# Reading a minibinder interface, side chain by side chain

Our target is a putative kinase from an unclassified Luteibacter, possibly just one domain of it. The binder is a 65-residue minibinder with three helices. Every structure and binding outcome here comes from a prediction model; none has been measured in the lab.

Target sequence: MEKDLDRPVAYLICGKVGSGKTTYATRLAAQTQAPVFSIDAWMATLFGADTPASGVGRPIDFAWYAERVDRCEAMIWELCKQQVAQHRSVVLDLGFLRMARRKKFVEWAAAAGADAQLHLLEVDITTRRERVAARNRLRTGTFSFAVTDEMFDFAETLFEPLDATEMHQVVPPVQVCRTA

Starting design: KSENEGEIFIKLKDFLLEQLEKIEKKEGVDSEKYKITLQNIIELVKFYEETKDDEAIDRFLNVMF

Structure prediction before any mutation:
Amino acid sequence: MEKDLDRPVAYLICGKVGSGKTTYATRLAAQTQAPVFSIDAWMATLFGADTPASGVGRPIDFAWYAERVDRCEAMIWELCKQQVAQHRSVVLDLGFLRMARRKKFVEWAAAAGADAQLHLLEVDITTRRERVAARNRLRTGTFSFAVTDEMFDFAETLFEPLDATEMHQVVPPVQVCRTA
Amino acid sequence: KSENEGEIFIKLKDFLLEQLEKIEKKEGVDSEKYKITLQNIIELVKFYEETKDDEAIDRFLNVMF
């Protein structure tokens, strides 16, 4: 019976730029037989053909992006609630740079009947820079941005460390996860 | 704008302003990079002043990075 099983889990994939979040999320989803929801994959699949090519002389349309990210996240969360109601876990690759965003999703998971687990990917900065540089040289996909050294440094300022409360929700075996 | 500036909005605006200064020094104010960067700043300010939605900017940055 479903009530004899462990509670469903919402896996929040956290990490800095170049830490391999999407690769890790995909592997975790396979291991746990849980669906993965990746916001950049949804944006690319649904709107990639409609996106003005960045870096080809066009400014960023913030309103266009904001509306579509909001629509994607709203639908993703509705699907997550359906999965949790069916006693199934979910993997969330939604970009958890800011503490307030992580805490909000932890609260949403609890309200939906799931336990939240934070999976923190810690990869040294030298390795992350090398991965980003290699990715830039291989450039594919309609929603990929080349991340310059300046953008990498800026991105480093965006990630808020987990506080003590959040660290209690981190799963220790995956704290030092190295991905391709 | 002056009463409700958000933390993420300020961080991104400051980053773009720093880039604008660097582009000016390297390529000049007539360069395409300068014009696009300036327009990005204008569009960002317009978006924030109309919405006051700092979380939307955060979500955009999560997609970018």

In the starting model, the binder's helix 1 lies against target residues R98, E150, M151 and F154. Helix 2 follows the target's G57–I60 loop to F62 and A66. Helix 3 and the terminal residue reach a largely hydrophobic surface that includes the target's I39, V69, F143 and F145, with charged residues nearby.

Mutations always refer to the binder, and each variant is built on and compared with the best design so far.

## 1. F15W+L44R

Problem: What does F15W+L44R do to the starting design?

Solution: Predicted binding is sharply reduced, and the model cannot place the binder with confidence. Originally, F15 rests on the target's E150, M151 and F154, and L44 on its F62. Extra bulk at one site or a charge at the other could be responsible.

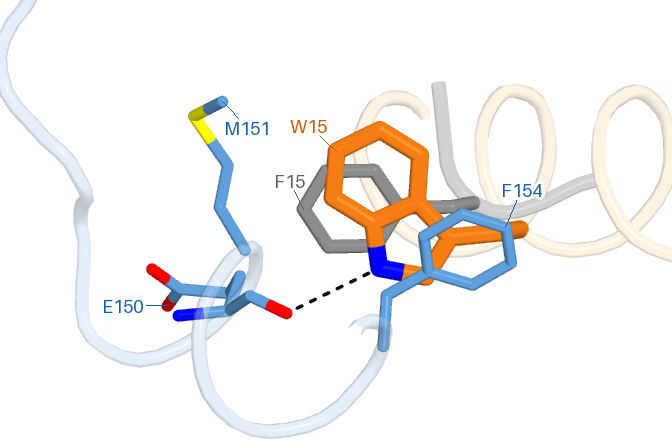
F15W beside target E150, M151 and F154, with the old side chain gray, the new one orange and target residues blue. The close-ups each come from a single predicted structure, whose polar contacts are dashed; the description keeps to bonds found in a majority of the models.

## 2. F47I

Problem: How does F47I, in helix 2, fare?

Solution: It is predicted to weaken binding. Phenylalanine spans the target's F62, A63 and A66, whereas the shorter isoleucine misses A66. The binder's N62 also loses a hydrogen bond to the backbone of target L97. Reach seems to matter here as well as hydrophobicity.

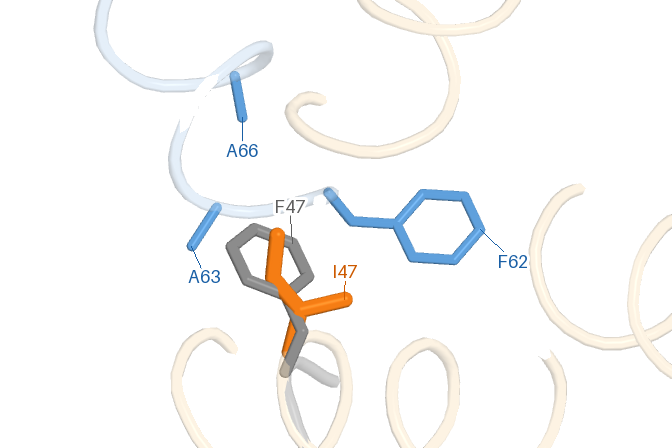
F47I with target F62, A63 and A66.

## 3. L12V

Problem: What happens with L12V in helix 1?

Solution: Predicted binding is improved. Leucine touches both F62 and F154 on the target, while valine keeps only F154. The smaller side chain may let the helix settle more comfortably, but the contacts alone do not explain the gain. L12V is carried forward.

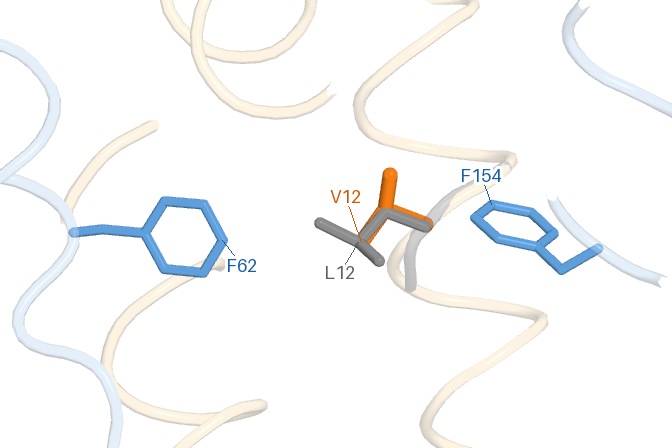
L12V with target F62 and F154.

## 4. F15I

Problem: What is the effect of F15I, one turn along that helix?

Solution: It is predicted to weaken binding greatly. Isoleucine still meets the target's F154 but gives up E150 and M151. A branched side chain apparently cannot cover the same surface as a flat ring.

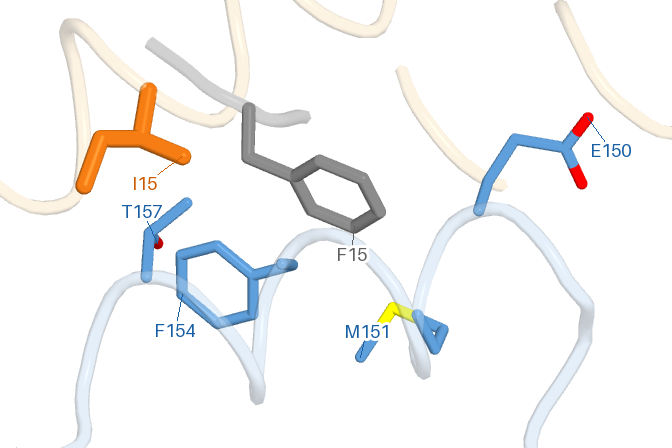
F15I with target E150, M151, F154 and T157.

## 5. Q19M

Problem: Does Q19M change anything?

Solution: Predicted binding is essentially unchanged. Glutamine and methionine both lie against the target's E150, suggesting that this contact has little need for a polar tip. The design keeps Q19.

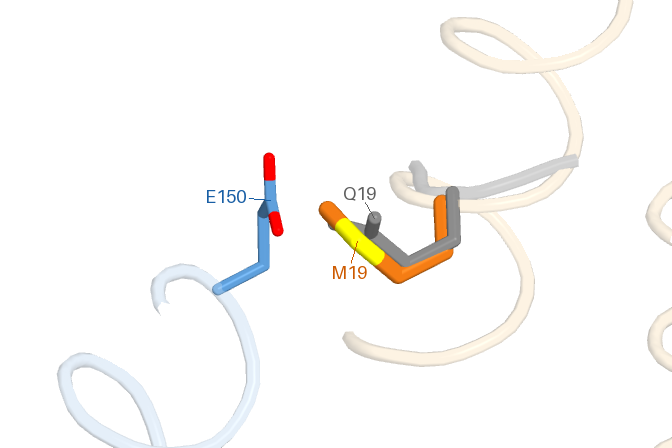
Q19M with target E150.

## 6. K11T+N40W+D58Y

Problem: What comes of K11T+N40W+D58Y, one mutation in each helix?

Solution: Predicted binding is greatly reduced. T11 retains target F154, and Y58 adds target L97 to the existing R98 contact. W40 reaches the target's I60, F145 and M151, but leaves P59 and loses asparagine's hydrogen bond to the I60 backbone. That bond is a plausible cost, though the three mutations cannot be separated.

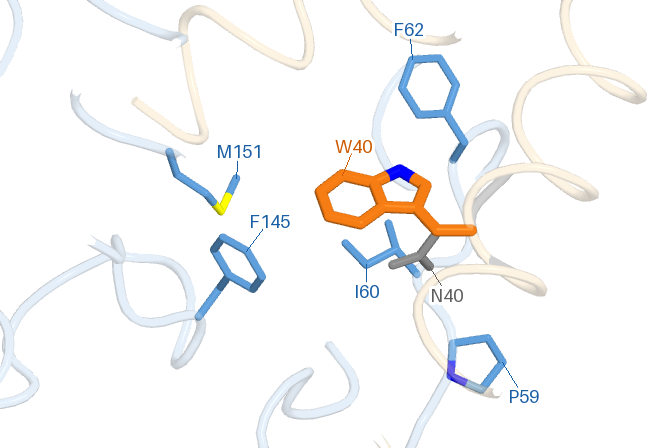
N40W with target P59, I60, F62, F145 and M151.

## 7. F15M

Problem: How does the flexible side chain introduced by F15M perform?

Solution: The mutation is predicted to weaken binding substantially. Like isoleucine, methionine holds on to the target's F154 and loses E150 and M151. Two different hydrophobic replacements now point to the value of phenylalanine's shape.

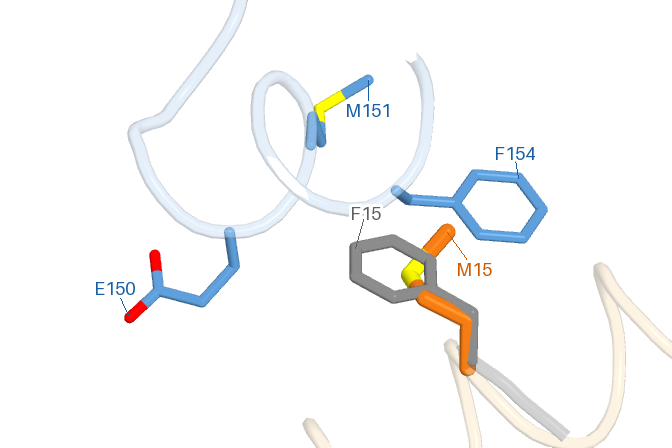
F15M with target E150, M151 and F154.

## 8. I8K+K11W+L44D

Problem: What does I8K+K11W+L44D do?

Solution: Predicted binding is severely reduced, with no reliable placement of the binder. Beforehand, I8, K11 and L44 touch the target's R98, F154 and F62, respectively. Lysine near an arginine, added bulk and aspartate against an aromatic ring are all possible liabilities.

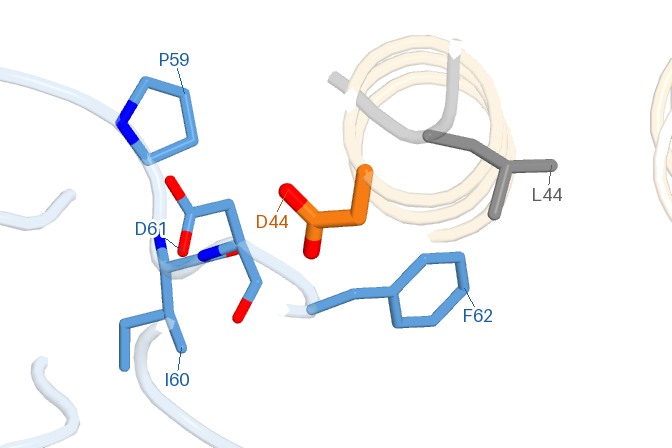
L44D with target P59, I60, D61 and F62.

## 9. F15M+F47E

Problem: What happens when F15M+F47E replaces two aromatic residues?

Solution: The pair is predicted to weaken binding greatly. M15 again touches only target F154. E47 meets the target's A63 and hydrogen-bonds to its backbone, but abandons F62 and A66. Since F15M is already costly alone, the glutamate's share is unclear.

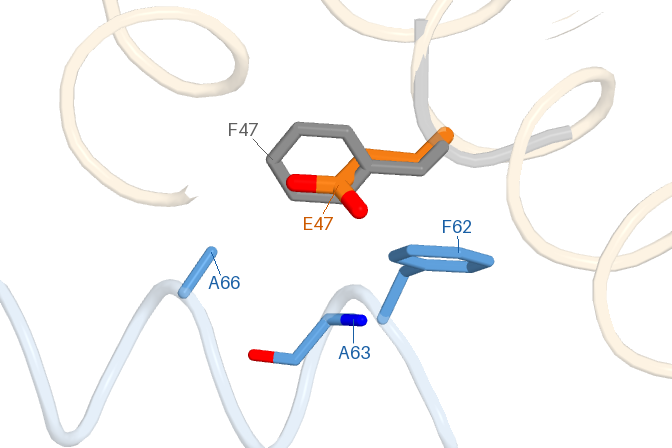
F47E with target F62, A63 and A66.

## 10. F47I

Problem: How does F47I behave now that the binder carries V12?

Solution: Predicted binding is reduced, this time by a wide margin. Isoleucine again keeps the target's F62 and A63 without reaching A66, and the binder's N62 loses hydrogen bonds to the backbone of target F96 and L97. In both backgrounds, the effect appears to spread to helix 3.

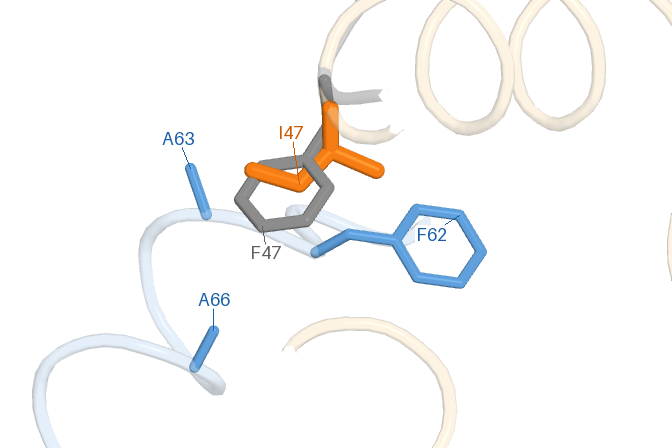
F47I on the V12 design, with target F62, A63 and A66.

## 11. V12Y+R59S+V63K

Problem: What is the result of V12Y+R59S+V63K?

Solution: This variant is predicted to weaken binding considerably. Y12 still touches only target F154. S59 trades a salt bridge with the target's D70 for a hydrogen bond to its R101. K63 leaves target I39 and V69 for M43, F143 and a salt bridge with D40. Placing a charge among hydrophobic neighbors may cost more than that bridge returns, although any of the three could contribute.

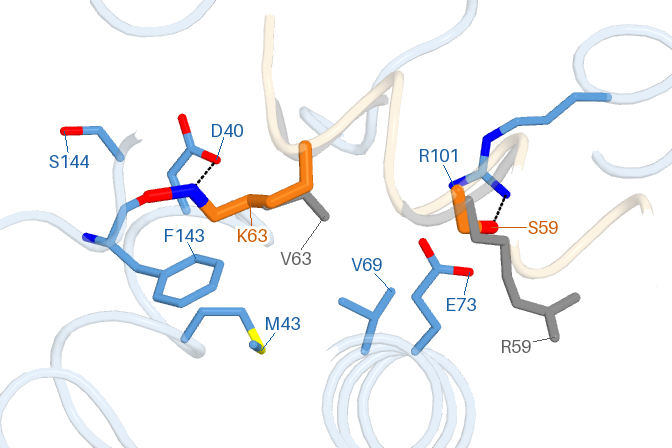
V63K and R59S with target D40, M43, V69, E73, R101, F143 and S144.

## 12. N40L

Problem: What does N40L do in the middle of helix 2?

Solution: Predicted binding is greatly reduced. Leucine is similar in size to asparagine and touches the target's I60, but it cannot hydrogen-bond to that residue's backbone, and contact with target P59 disappears. Together with the W40 variant, this suggests that the loop needs a polar partner here.

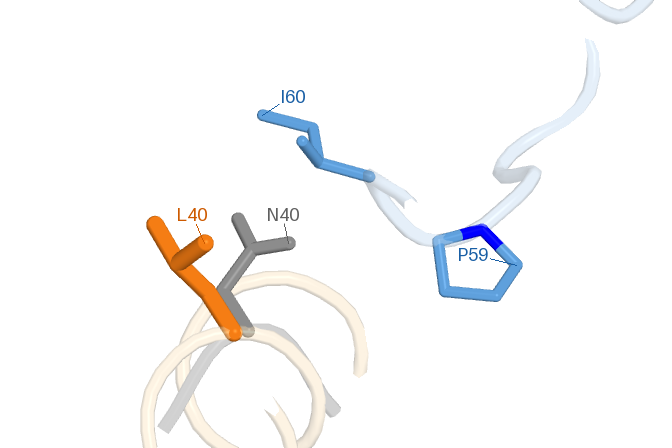
N40L with target P59 and I60.

## 13. R59Q+F60Y+M64F

Problem: How does helix 3 respond to R59Q+F60Y+M64F?

Solution: The combination is predicted to weaken binding markedly. Q59 hydrogen-bonds to the target's E73 but has no salt bridge with D70. Y60 loses target F145, and F64 shifts from target F145 and M151 to F143. Both the missing charge and the rearranged packing could matter.

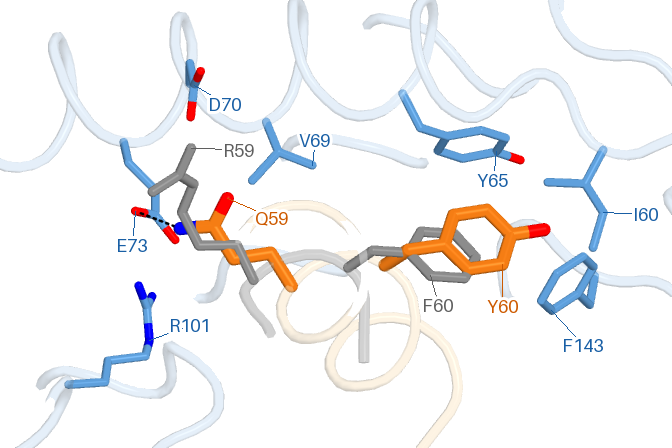
F60Y and R59Q with target I60, Y65, V69, D70, E73, R101 and F143.

## 14. K11M+F60I+V63L

Problem: What follows from K11M+F60I+V63L?

Solution: Predicted binding is improved. M11 adds the target's R98 and L158 to its F154 contact. At binder position 60, isoleucine keeps target F62 and Y65 and gains A66, while letting go of target I60 and F145. L63 leaves target V69 but spreads across I39, D40, M43, Y65, F143 and F145.

The smaller residue at 60 may make room for the larger one at 63, and methionine removes a positive charge near target R98. No single mutation can take the credit, and all three are carried forward.

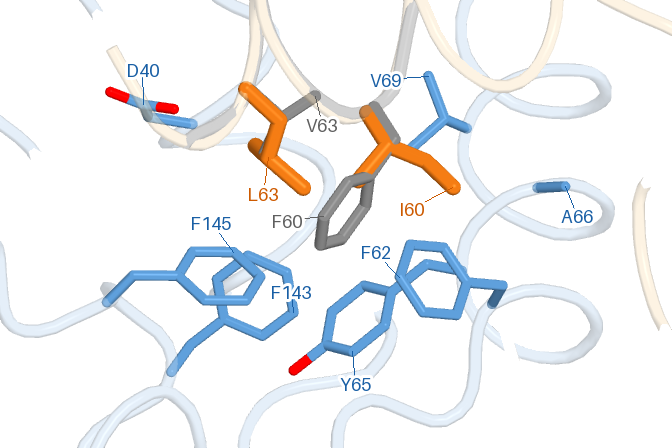
V63L and F60I with target D40, F62, Y65, A66, V69, F143 and F145.

## 15. E7S+I36V

Problem: What happens when E7S+I36V shortens two side chains?

Solution: Predicted binding stays about the same. S7 only grazes the target's R98, where glutamate forms a salt bridge, and V36 keeps isoleucine's contact with target G57. The bridge seems dispensable, unless other changes offset its loss. Neither mutation is kept.

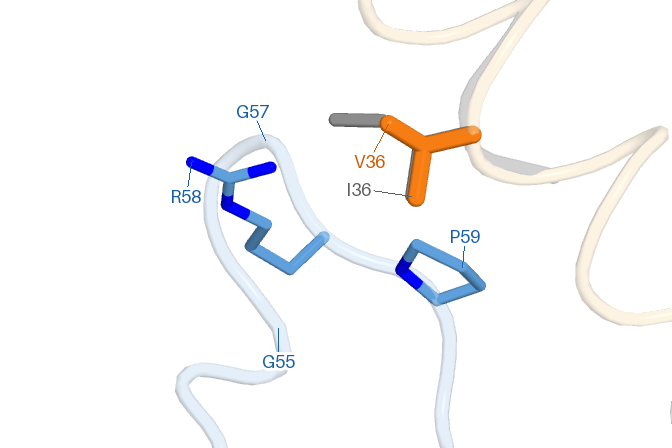
I36V with target G55, G57, R58 and P59.

## 16. I36W+R59K

Problem: What does I36W+R59K bring?

Solution: It is predicted to strengthen binding. Where isoleucine touches only target G57, W36 lies against S54, G55, V56 and F145 and hydrogen-bonds to the backbone of G55 and R58. The binder's E32, K35 and Q39 also meet target V56. K59 keeps the salt bridge with target D70 and adds one with E73.

A broad ring plausibly suits this glycine-rich loop, whose backbone is accessible, but the improvement belongs to the pair. Both mutations are carried forward.

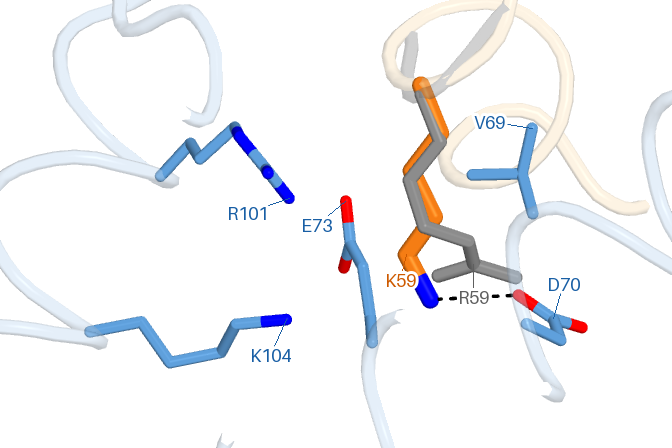
R59K with target V69, D70, E73, R101 and K104.

## 17. W36I+Q39E

Problem: How does W36I+Q39E, which restores the original residue at 36, compare?

Solution: Predicted binding is sharply reduced. I36 touches only the target's G55, with neither hydrogen bond. E39 loses target V56 and the hydrogen bond to the G57 backbone, and scarcely reaches P59. Unlike glutamine, charged glutamate cannot donate a side-chain hydrogen bond. Both mutations seem to loosen the hold on the loop.

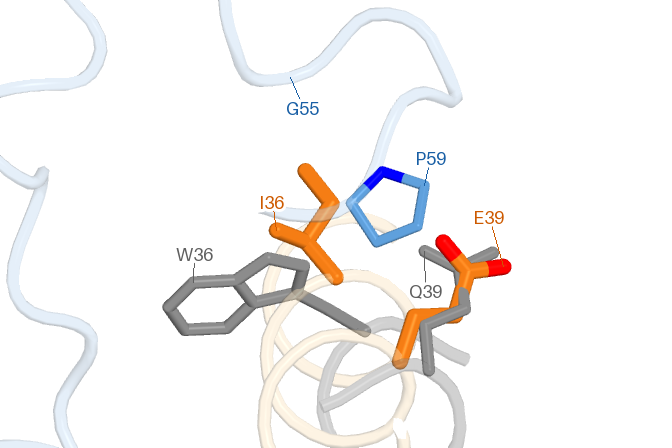
W36I and Q39E with target G55 and P59, the old binder laid onto the new pose.

## 18. L44E+K59F

Problem: What is the effect of L44E+K59F?

Solution: The pair is predicted to weaken binding greatly. E44 remains against the target's F62, putting a charge where leucine offers a hydrophobic surface. F59 touches target V69, L94, G95 and R101 but forfeits the salt bridges with D70 and E73. Either change could account for the decline.

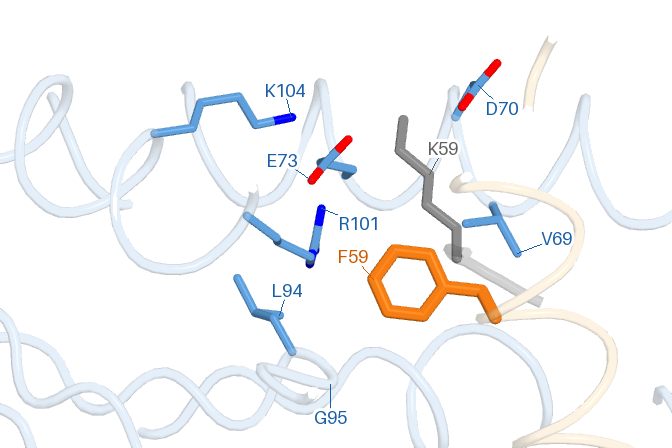
K59F with target V69, D70, E73, L94, G95, R101 and K104.

## The best design

Variant 16 is the best overall, carrying K11M+L12V+I36W+R59K+F60I+V63L. Its predicted binding is much stronger than that of the starting design, and its interface is modelled with confidence.

Final design: KSENEGEIFIMVKDFLLEQLEKIEKKEGVDSEKYKWTLQNIIELVKFYEETKDDEAIDKILNLMF

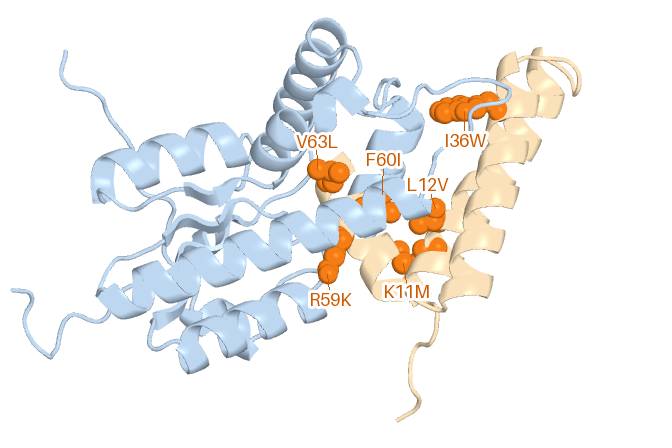
The whole final complex, with the target pale blue, the binder pale orange and side chains that differ from the start as orange spheres.

## What this target wants

The predictions give their clearest support to four binder positions, each tested alone. They favor phenylalanine at 15, covering target E150, M151 and F154, and at 47, spanning target F62, A63 and A66. They prefer valine to leucine at 12, and a hydrogen-bonding asparagine at 40 for the target's I60 backbone.

Evidence from combined mutations favors tryptophan at binder position 36 and glutamine at 39 along the target's glycine-rich loop. It also supports methionine at 11, isoleucine at 60 and leucine at 63 for hydrophobic packing, and a positive charge at 59 facing target D70 and E73. Positions 7 and 19 appear more forgiving.

The predictions argue against swapping either phenylalanine for an aliphatic residue or making position 40 hydrophobic. Charges at 44 or 63, and a neutral residue at 59, also look best avoided, although those changes appear only alongside other mutations.